The target is a bacterial SnoaL-like domain-containing protein.

Target sequence: MRKSMLLFLPLAVVGACRPPQQSLTEADRSAVAETVKRIVTGVFAAASRRDAAGLVSGFAADPDAHPIVWNGVAQPTIERLRATADSFYGAIAGLESSASGEIGTMVLAPDAAAVEVPFTFTITTKSGKRVPGQGVATALLRKRAGAWKIVHWHESEQHFDAVMQQVFGARH

Starting binder sequence: MDEAVAILRLFGAIADYLDDEEAAEFFWLFWDYQRTESRGDPRSPANLRRLARFAYRMLRKHRRRR

Folding the sequences together gives this model.
């Protein structure tokens, strides 16, 4: 007979009930959206300063996957991303980079979001040639220990090979 | 430590002294390494060696400016 178990189970559930994890309000979703947009636009701002340390500061220190995939090439670690960015910034004389349209946000959970950002850039070569380009990035962000960080960034750039040939010349 | 990181840091230390041609050669050598690395191409170690040799050649060429 199960009547004694049923009698104690309802009482224990009521007495030990935690509220369900709160669903996000529209205000909470808007606050997350503003926060993740700011982090993502901060990546372009750091790039425009040619600041590799600033670039990686928006990223989680220990991402679960490659921190970035860029035109079919992956950086396997944050350390590699920073070193790669710093070398690229040193190989040019200037970079202007910014979001170029509506930044799309998807608040997937209280601690997870995705951002789609169209962007433009202009590279200034060491001889002063200015080369424009454009692309789209998708960033995945997680909130961990009270802070939102990028855990993965994927971007593609239109006509990447042609743009790089304008910056660095034809391949040999 | 990632060997490519060491080479990239060495290159970063002299980047301001490189002309457009030297910067371009570095970019294309590193691009070849990265693409073959990302694909698991067996040529990746050879591309890393080419990149390393170029980086050390640039270090020797530009050491007086440091």
């Amino acid at each position: 007979m199960r009547k004694s178990m049923l009698l104690f189970l309802p009482l224990a559930v009521v007495g030990a009930c935690r509220p369900p994890q709160q669903s996000l309000t529209e205000a909470d979703r808007s606050a997350v959206a503003e926060t993740v947009k700011r982090i993502v636009t901060g990546v372009f701002a750091a790039a425009s300063r040619r600041d590799a340390a600033g670039l990686v500061s928006g990223f989680a220190a220990d991402p679960d996957a490659h921190p970035i995939v860029w035109n079919g090439v992956a950086q396997p670690t944050i350390e590699r991303l920073r070193a790669t960015a710093d070398s690229f910034y040193g190989a040019i004389a200037g970079l202007e980079s910014s979001a170029s349209g509506e930044i799309g946000t998807m608040v997937l959970a209280p601690d997870a979001a995705a951002v789609e950002v169209p962007f433009t850039f202009t590279i200034t070569t060491k001889s002063g040639k200015r080369v424009p380009g454009q692309g789209v990035a998708t960033a995945l962000l997680r909130k961990r220990a009270g802070a939102w960080k990028i855990v993965h960034w994927h971007e593609s750039e239109q006509h990447f090979d042609a743009v790089m040939q304008q910056v660095f010349g034809a391949r040999h | 430590m990632d060997e490519a990181v060491a080479i990239l840091r060495l290159f970063g230390a002299i980047a301001d002294y490189l002309d457009d041609e030297e910067a371009a050669e570095f970019f294309w050598l590193f691009w070849d390494y990265q693409r073959t690395e990302s694909r698991g191409d067996p040529r990746s170690p050879a591309n890393l060696r080419r990149l390393a040799r170029f980086a050390y050649r640039m270090l020797r060429k530009h050491r007086r400016r440091r």

All structures and binding outcomes described here are computational predictions, and none has been measured.

The first candidate makes the binder mutations V5->T and S38->T. V5, in helix 1, rests against target E79, R80 and A83, while S38, in helix 2, hydrogen bonds to the backbone of target A74. Predicted affinity rises, and this candidate becomes the parent, the best design so far and the basis for further mutations. T5 gives up A83 but hydrogen bonds to R80, and T38 keeps the backbone bond while adding contact with target V73. Threonine offers both a hydroxyl and a methyl group, which may suit these partly polar sites, though either mutation could account for the gain.

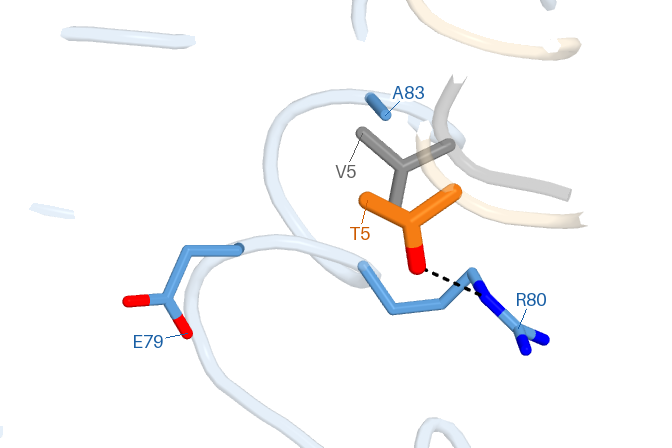
V5->T beside target E79, R80 and A83, with the old side chain gray, the new one orange and target residues blue. Only one of the repeated predictions is pictured each time, with dashes for its possible hydrogen bonds; some don't hold up in repeat predictions, and the text doesn't count them.

R35->K alters a helix 2 residue that lies against target V73, near the positive charge of target R171. Predicted affinity is about the same, and the parent stays. Lysine preserves both the contact and the proximity of like charges, so the interface probably sees little difference.

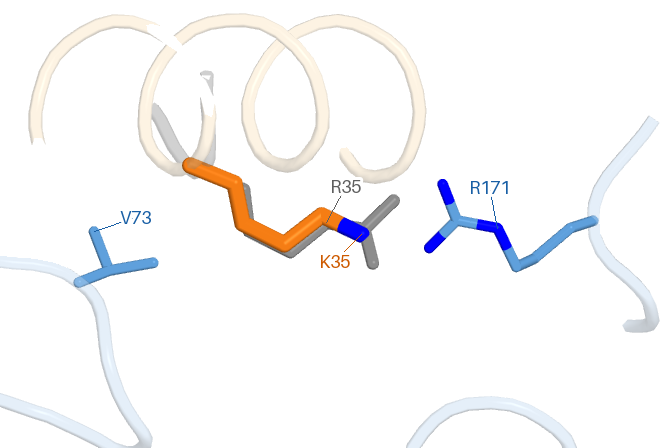
R35->K with target V73 and R171.

The next candidate combines A4->D, L8->V, R9->L and L18->E. In helix 1, A4 grazes target R80, R9 grazes target A83, and L8 lies against A83 with its backbone hydrogen bonded to target S87. The backbone of loop residue L18 bonds to target K126. The modelled interaction gets much weaker, and the candidate is dropped. It has no reliable placement on the target. Shortening L8 or charging position 18 could be costly, but the effects cannot be separated.

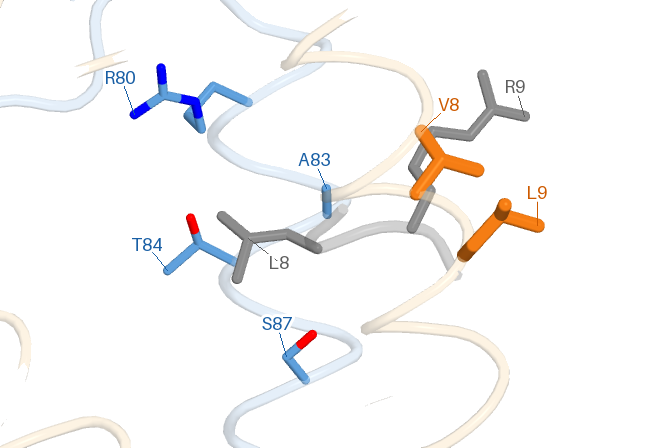
L8->V and R9->L laid onto the parent's pose, with target R80, A83, T84 and S87.

A23->D replaces a small helix 2 side chain that sits against target A91. Predicted affinity falls sharply, so alanine is retained. The binder can no longer be placed with confidence. The likely reason is that a larger, charged group fits poorly in a close nonpolar contact, where it would shed water without gaining a partner.

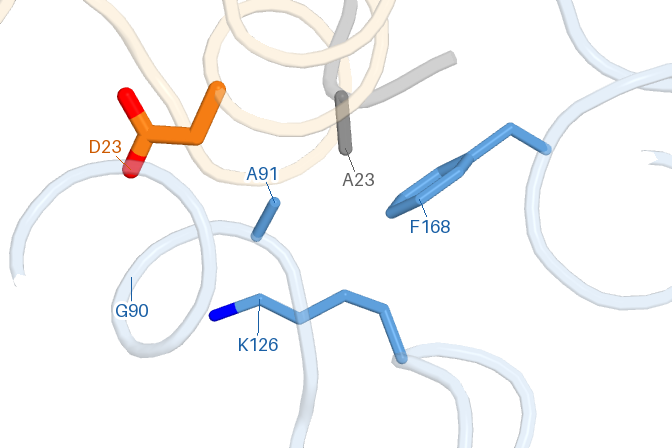
A23->D with target G90, A91, K126 and F168.

T5->N is paired with D19->Y. T5 contacts target E79 and R80, hydrogen bonding to the latter, and loop residue D19 brushes target K126. Predicted affinity is much lower, and neither mutation is kept. N5 still bonds to R80 but loses E79, and Y19 finds no lasting partner. Binder D20 also loses its bonds to the backbone of target K126 and S127, so a disturbed loop may contribute, although position 5 cannot be ruled out.

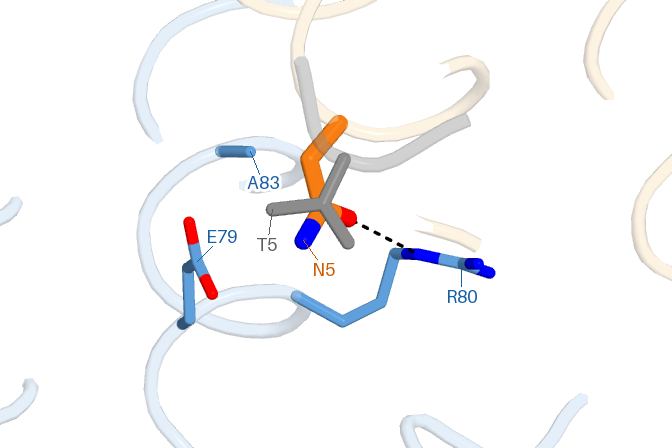
T5->N with target E79, R80 and A83.

Y17->H changes a helix 1 residue with only a glancing contact to target K126. The modelled interaction is essentially unchanged, and tyrosine stays. Histidine is just as peripheral, and a new contact between binder A15 and target S87 brings no evident benefit.

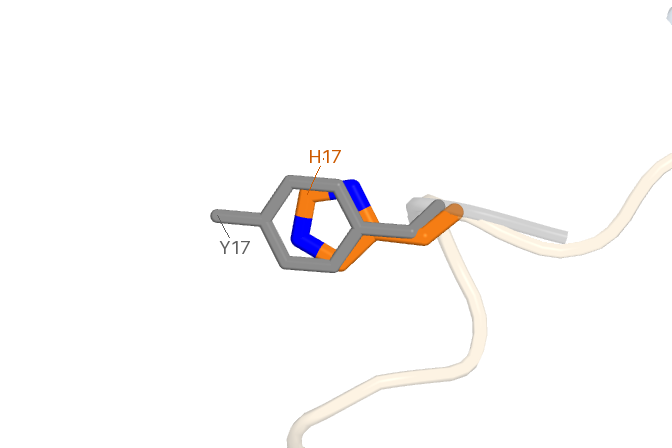
Y17->H, with no target residue close enough to be drawn.

Q34->F acts on a helix 2 glutamine that touches target V73 and hydrogen bonds to target Q75 and T84. Predicted affinity falls, and the parent is retained. The ring lies against V73 and target R80 without those bonds. Elsewhere, binder F27 loses target F88, and binder D20 loses its bond to the backbone of target K126. These distant changes suggest that the bulky ring disturbs how the helix sits.

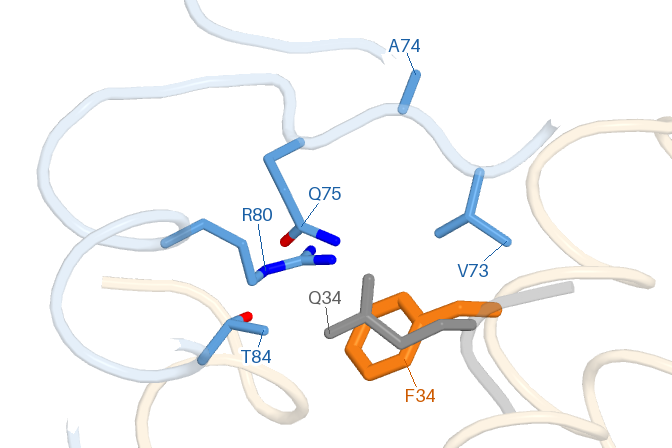
Q34->F with target V73, A74, Q75, R80 and T84.

E37->R reverses the charge of a helix 2 residue that forms a salt bridge with target R80. The modelled interaction gets weaker, so glutamate stays. R37 makes no persistent contact with the target, and the loss probably comes from replacing an attraction to R80 with a like charge.

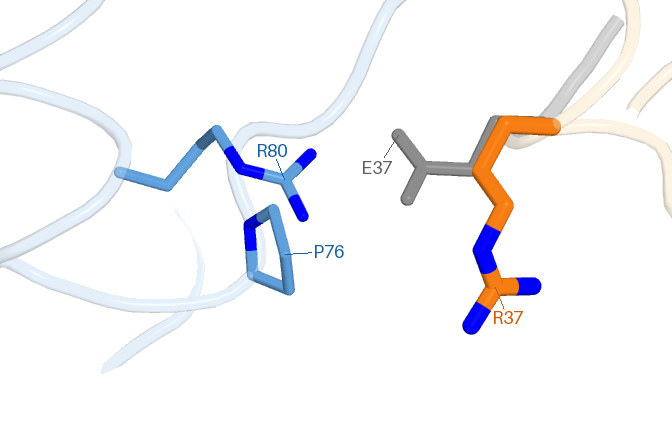
E37->R with target P76 and R80.

Another candidate carries A4->D, A15->E, D20->T and F26->Q. A4 skims target R80, while A15 rests on target G90 and bonds through its backbone to target K126. D20 hydrogen bonds to the backbone of target K126 and S127 and to the S127 side chain, and F26 covers target S87. Predicted affinity is far lower, and the set is discarded. No dependable binding position emerges. Crowding at G90, disruption of the D20 bonds and loss of the aromatic ring are all plausible causes.

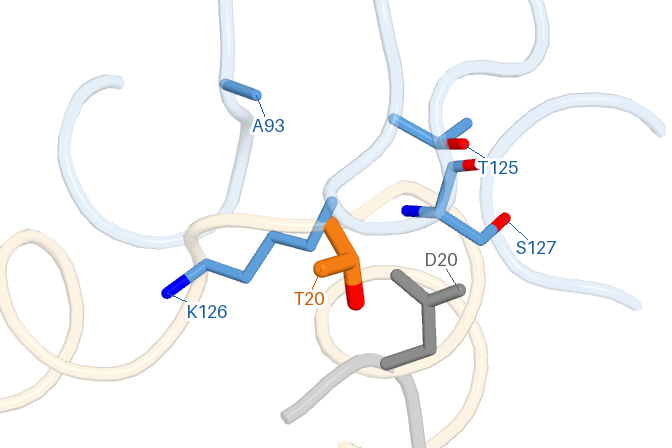
D20->T laid onto the parent's pose, with target A93, T125, K126 and S127.

L18->F changes the loop residue whose backbone hydrogen bonds to target K126. Predicted affinity is higher, and the candidate becomes the parent. F18 itself only brushes K126. Binder A23 gains contact with target F168, while binder L8 loses its backbone bond to target S87. The direct contacts do not explain the gain, which may come from a small adjustment in the seating of the helices.

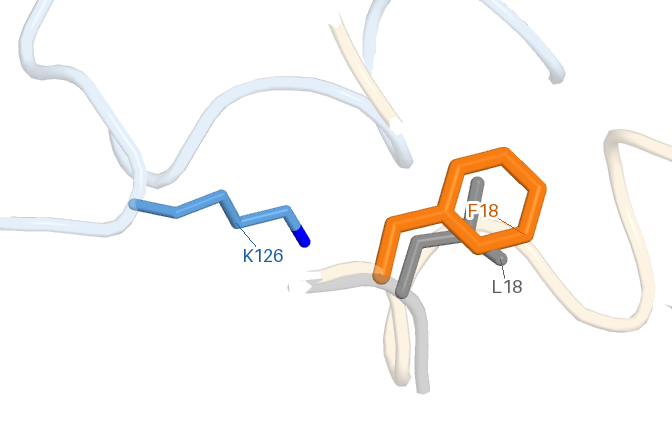
L18->F with target K126.

F11->I, D16->K, A24->G and R63->A are made together. In helix 1, F11 grazes target S87, and the backbone of D16 bonds to target G90 and K126. A24, in helix 2, touches target F168, while R63, in helix 3, has no regular target partner. The modelled interaction gets stronger, and all these mutations pass into the new parent. I11 settles against S87, and the backbones of binder L8 and G12 hydrogen bond to that serine. K16 keeps only the K126 bond, G24 has little contact with F168, and A63 stays off the interface. Binder Q34 gains a bond to the backbone of target A74. A closer fit of helix 1 is a reasonable explanation, but no single mutation can be credited.

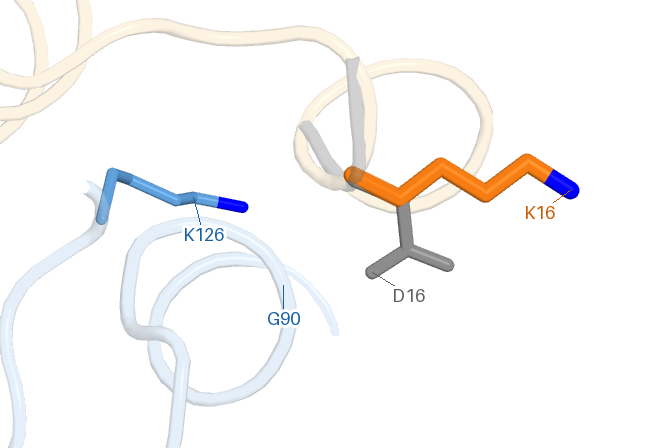
D16->K with target G90 and K126.

F26->H and F27->Q alter neighboring rings in helix 2. F26 lies over target S87 and A91, and F27 nestles among target F88, M164 and F168. Predicted affinity falls steeply, and both phenylalanines are retained. The variant's position on the target is uncertain. Polar side chains probably cannot replace the hydrophobic burial here, though the share of each mutation is unknown.

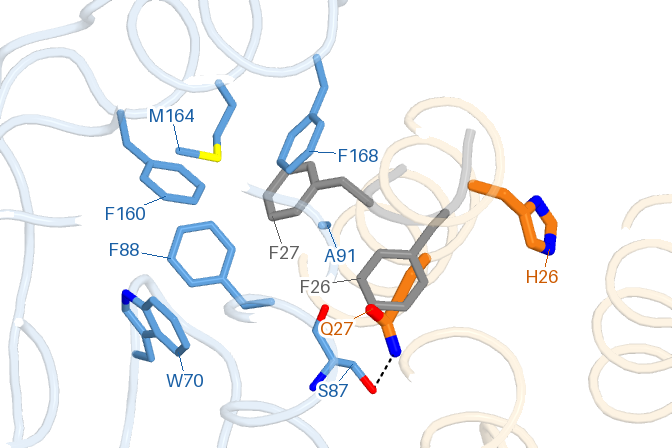
F27->Q and F26->H with target W70, S87, F88, A91, F160, M164 and F168.

M1->Q and F30->M change the N-terminal residue, which touches target E79, and a helix 2 ring resting on target T84. Predicted affinity hardly moves, and the parent stands. Q1 leaves the interface and M30 only skims T84. Binder Q34 gains a bond to T84 but loses target V73, and the helix 1 backbone bonds to target S87 disappear. Neither original side chain appears essential.

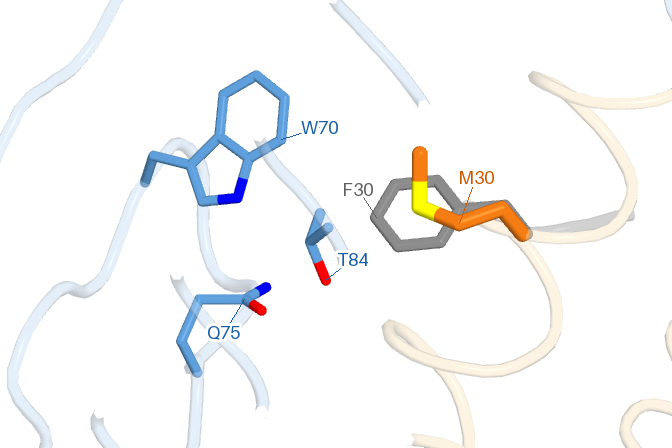
F30->M with target W70, Q75 and T84.

K16->R modifies a helix 1 residue that hydrogen bonds to target K126 through its backbone. The modelled interaction holds about level, so lysine stays. Arginine makes the same bond, as is reasonable for a contact that does not use the side chain.

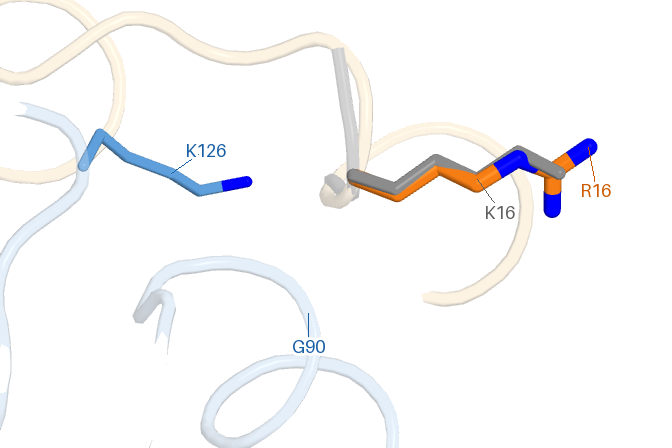
K16->R with target G90 and K126.

D32->Q removes the charge from a helix 2 residue in a salt bridge with target R171. Predicted affinity is much the same, and the parent is kept. Q32 has no stable target contact, so the bridge seems to contribute little, perhaps because water competes well for charges near the end of the target chain.

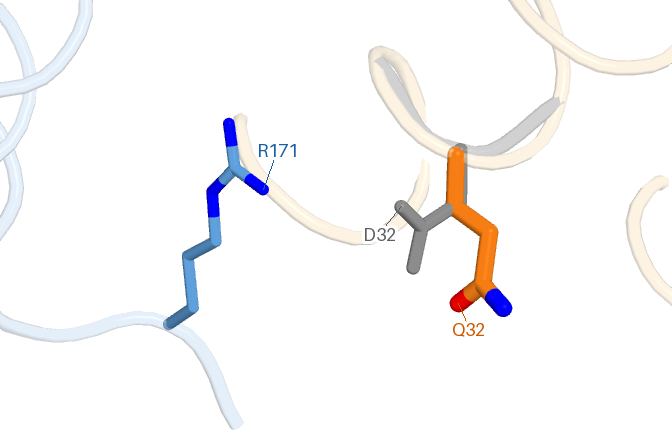
D32->Q with target R171.

F30->M returns alongside Q34->L. F30 rests on target T84, while Q34 touches target V73 and now hydrogen bonds to target R80 and the backbone of target A74. There is no clear change in predicted affinity, and neither mutation is adopted. M30 lightly contacts T84 and target S87, and the helix 1 backbone bonds to S87 are again lost. L34 keeps only the V73 contact. The glutamine's hydrogen bonds thus look dispensable, which points to size or shape as the earlier difficulty with phenylalanine.

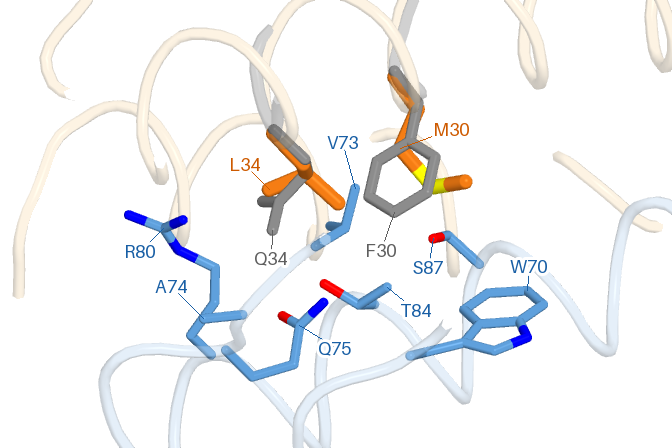
Q34->L and F30->M with target W70, V73, A74, Q75, R80, T84 and S87.

The next candidate combines I11->V, F18->D, Q34->R and T38->Y. I11 lies against target S87, and F18 brushes target K126. Q34 and T38 both touch target V73 and bond to the backbone of target A74, with Q34 also bonding to target R80. The modelled interaction gets far weaker, and the parent stays. The binder shifts on the target: V11 keeps S87 and the D18 backbone bonds to K126, but R34 only grazes target G72, V73 and A74, and Y38 loses contact. Binder K16 and D20 lose their hold on K126. The larger side chains may not fit beside the target strand, although the other mutations could also matter.

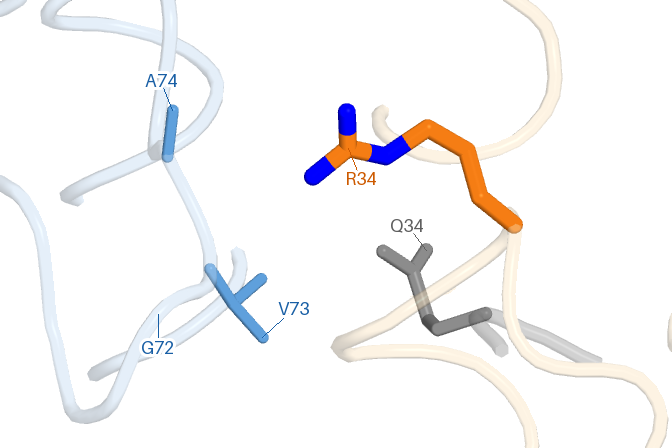
Q34->R with the parent laid onto the new pose, beside target G72, V73 and A74.

A15->G is combined with R35->K. A15 sits against target G90 and bonds through its backbone to target K126, while R35 touches target V73 near R171. Predicted affinity remains about equal, and the parent is unchanged. K35 behaves like arginine, and G15 keeps its backbone bond but loses G90. Binder L8, G12 and K16 also lose backbone bonds to the target, and the contacts do not explain why this costs so little.

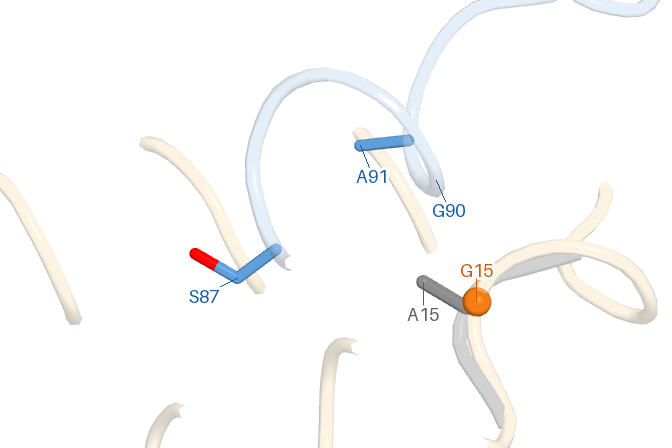
A15->G with target S87, G90 and A91.

D2->E and R9->K affect an N-terminal salt bridge with target R80 and a faint helix 1 contact with target E79 and A83. The modelled interaction is about as strong as before, and neither mutation is kept. E2 maintains the bridge and K9 still skims A83, so preserving the charges seems sufficient.

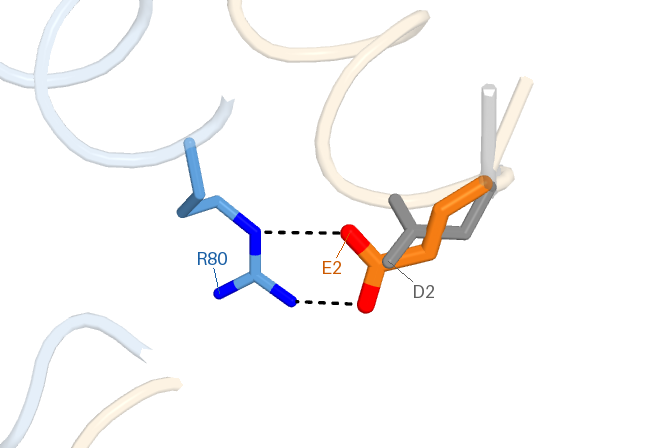
D2->E with target R80.

The best design overall carries V5->T, F11->I, D16->K, L18->F, A24->G, S38->T and R63->A. Its predicted affinity is much higher than that of the starting binder, and its interface is modelled with confidence.

Final binder sequence: MDEATAILRLIGAIAKYFDDEEAGEFFWLFWDYQRTETRGDPRSPANLRRLARFAYRMLRKHARRR

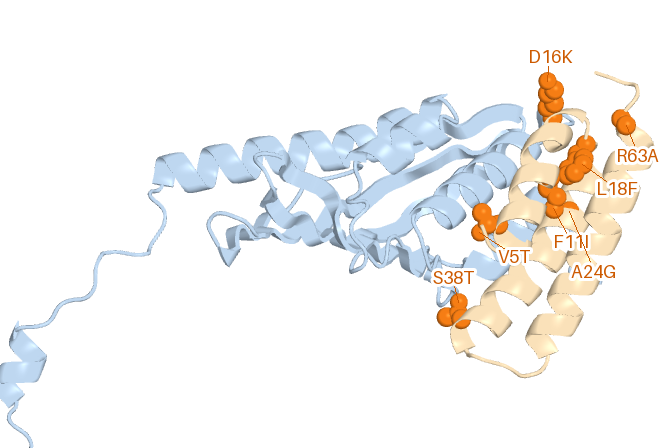
The final complex, with the target pale blue, the binder pale orange and side chains that differ from the start as orange spheres.

For this target, the predictions favor a hydrophobic face on binder helix 2. Small, nonpolar A23 meets target A91 and F168, while F26 and F27 cover target S87, F88, A91, M164 and F168. Binder W28 lies against target M164 and Q165, and W31 against target W70, V73 and F160, though neither tryptophan was varied. A charge at position 23 and polar replacement of the phenylalanine pair are best avoided.

Around this face, the predictions favor an acidic side chain at binder position 37 opposite target R80, where arginine is unfavorable. The best design also has an acid at position 2, threonines at 5 and 38, isoleucine at 11 against target S87, a small residue at 15, and D20 bonding to target K126 and S127, although these were varied only in combination. Phenylalanine is preferred to leucine at binder position 18. Position 34 accepts a medium-sized side chain such as glutamine or leucine, but disfavors phenylalanine. Binder positions 1, 9, 16, 17, 30, 32 and 35 appear more forgiving, at least of the modest changes tried.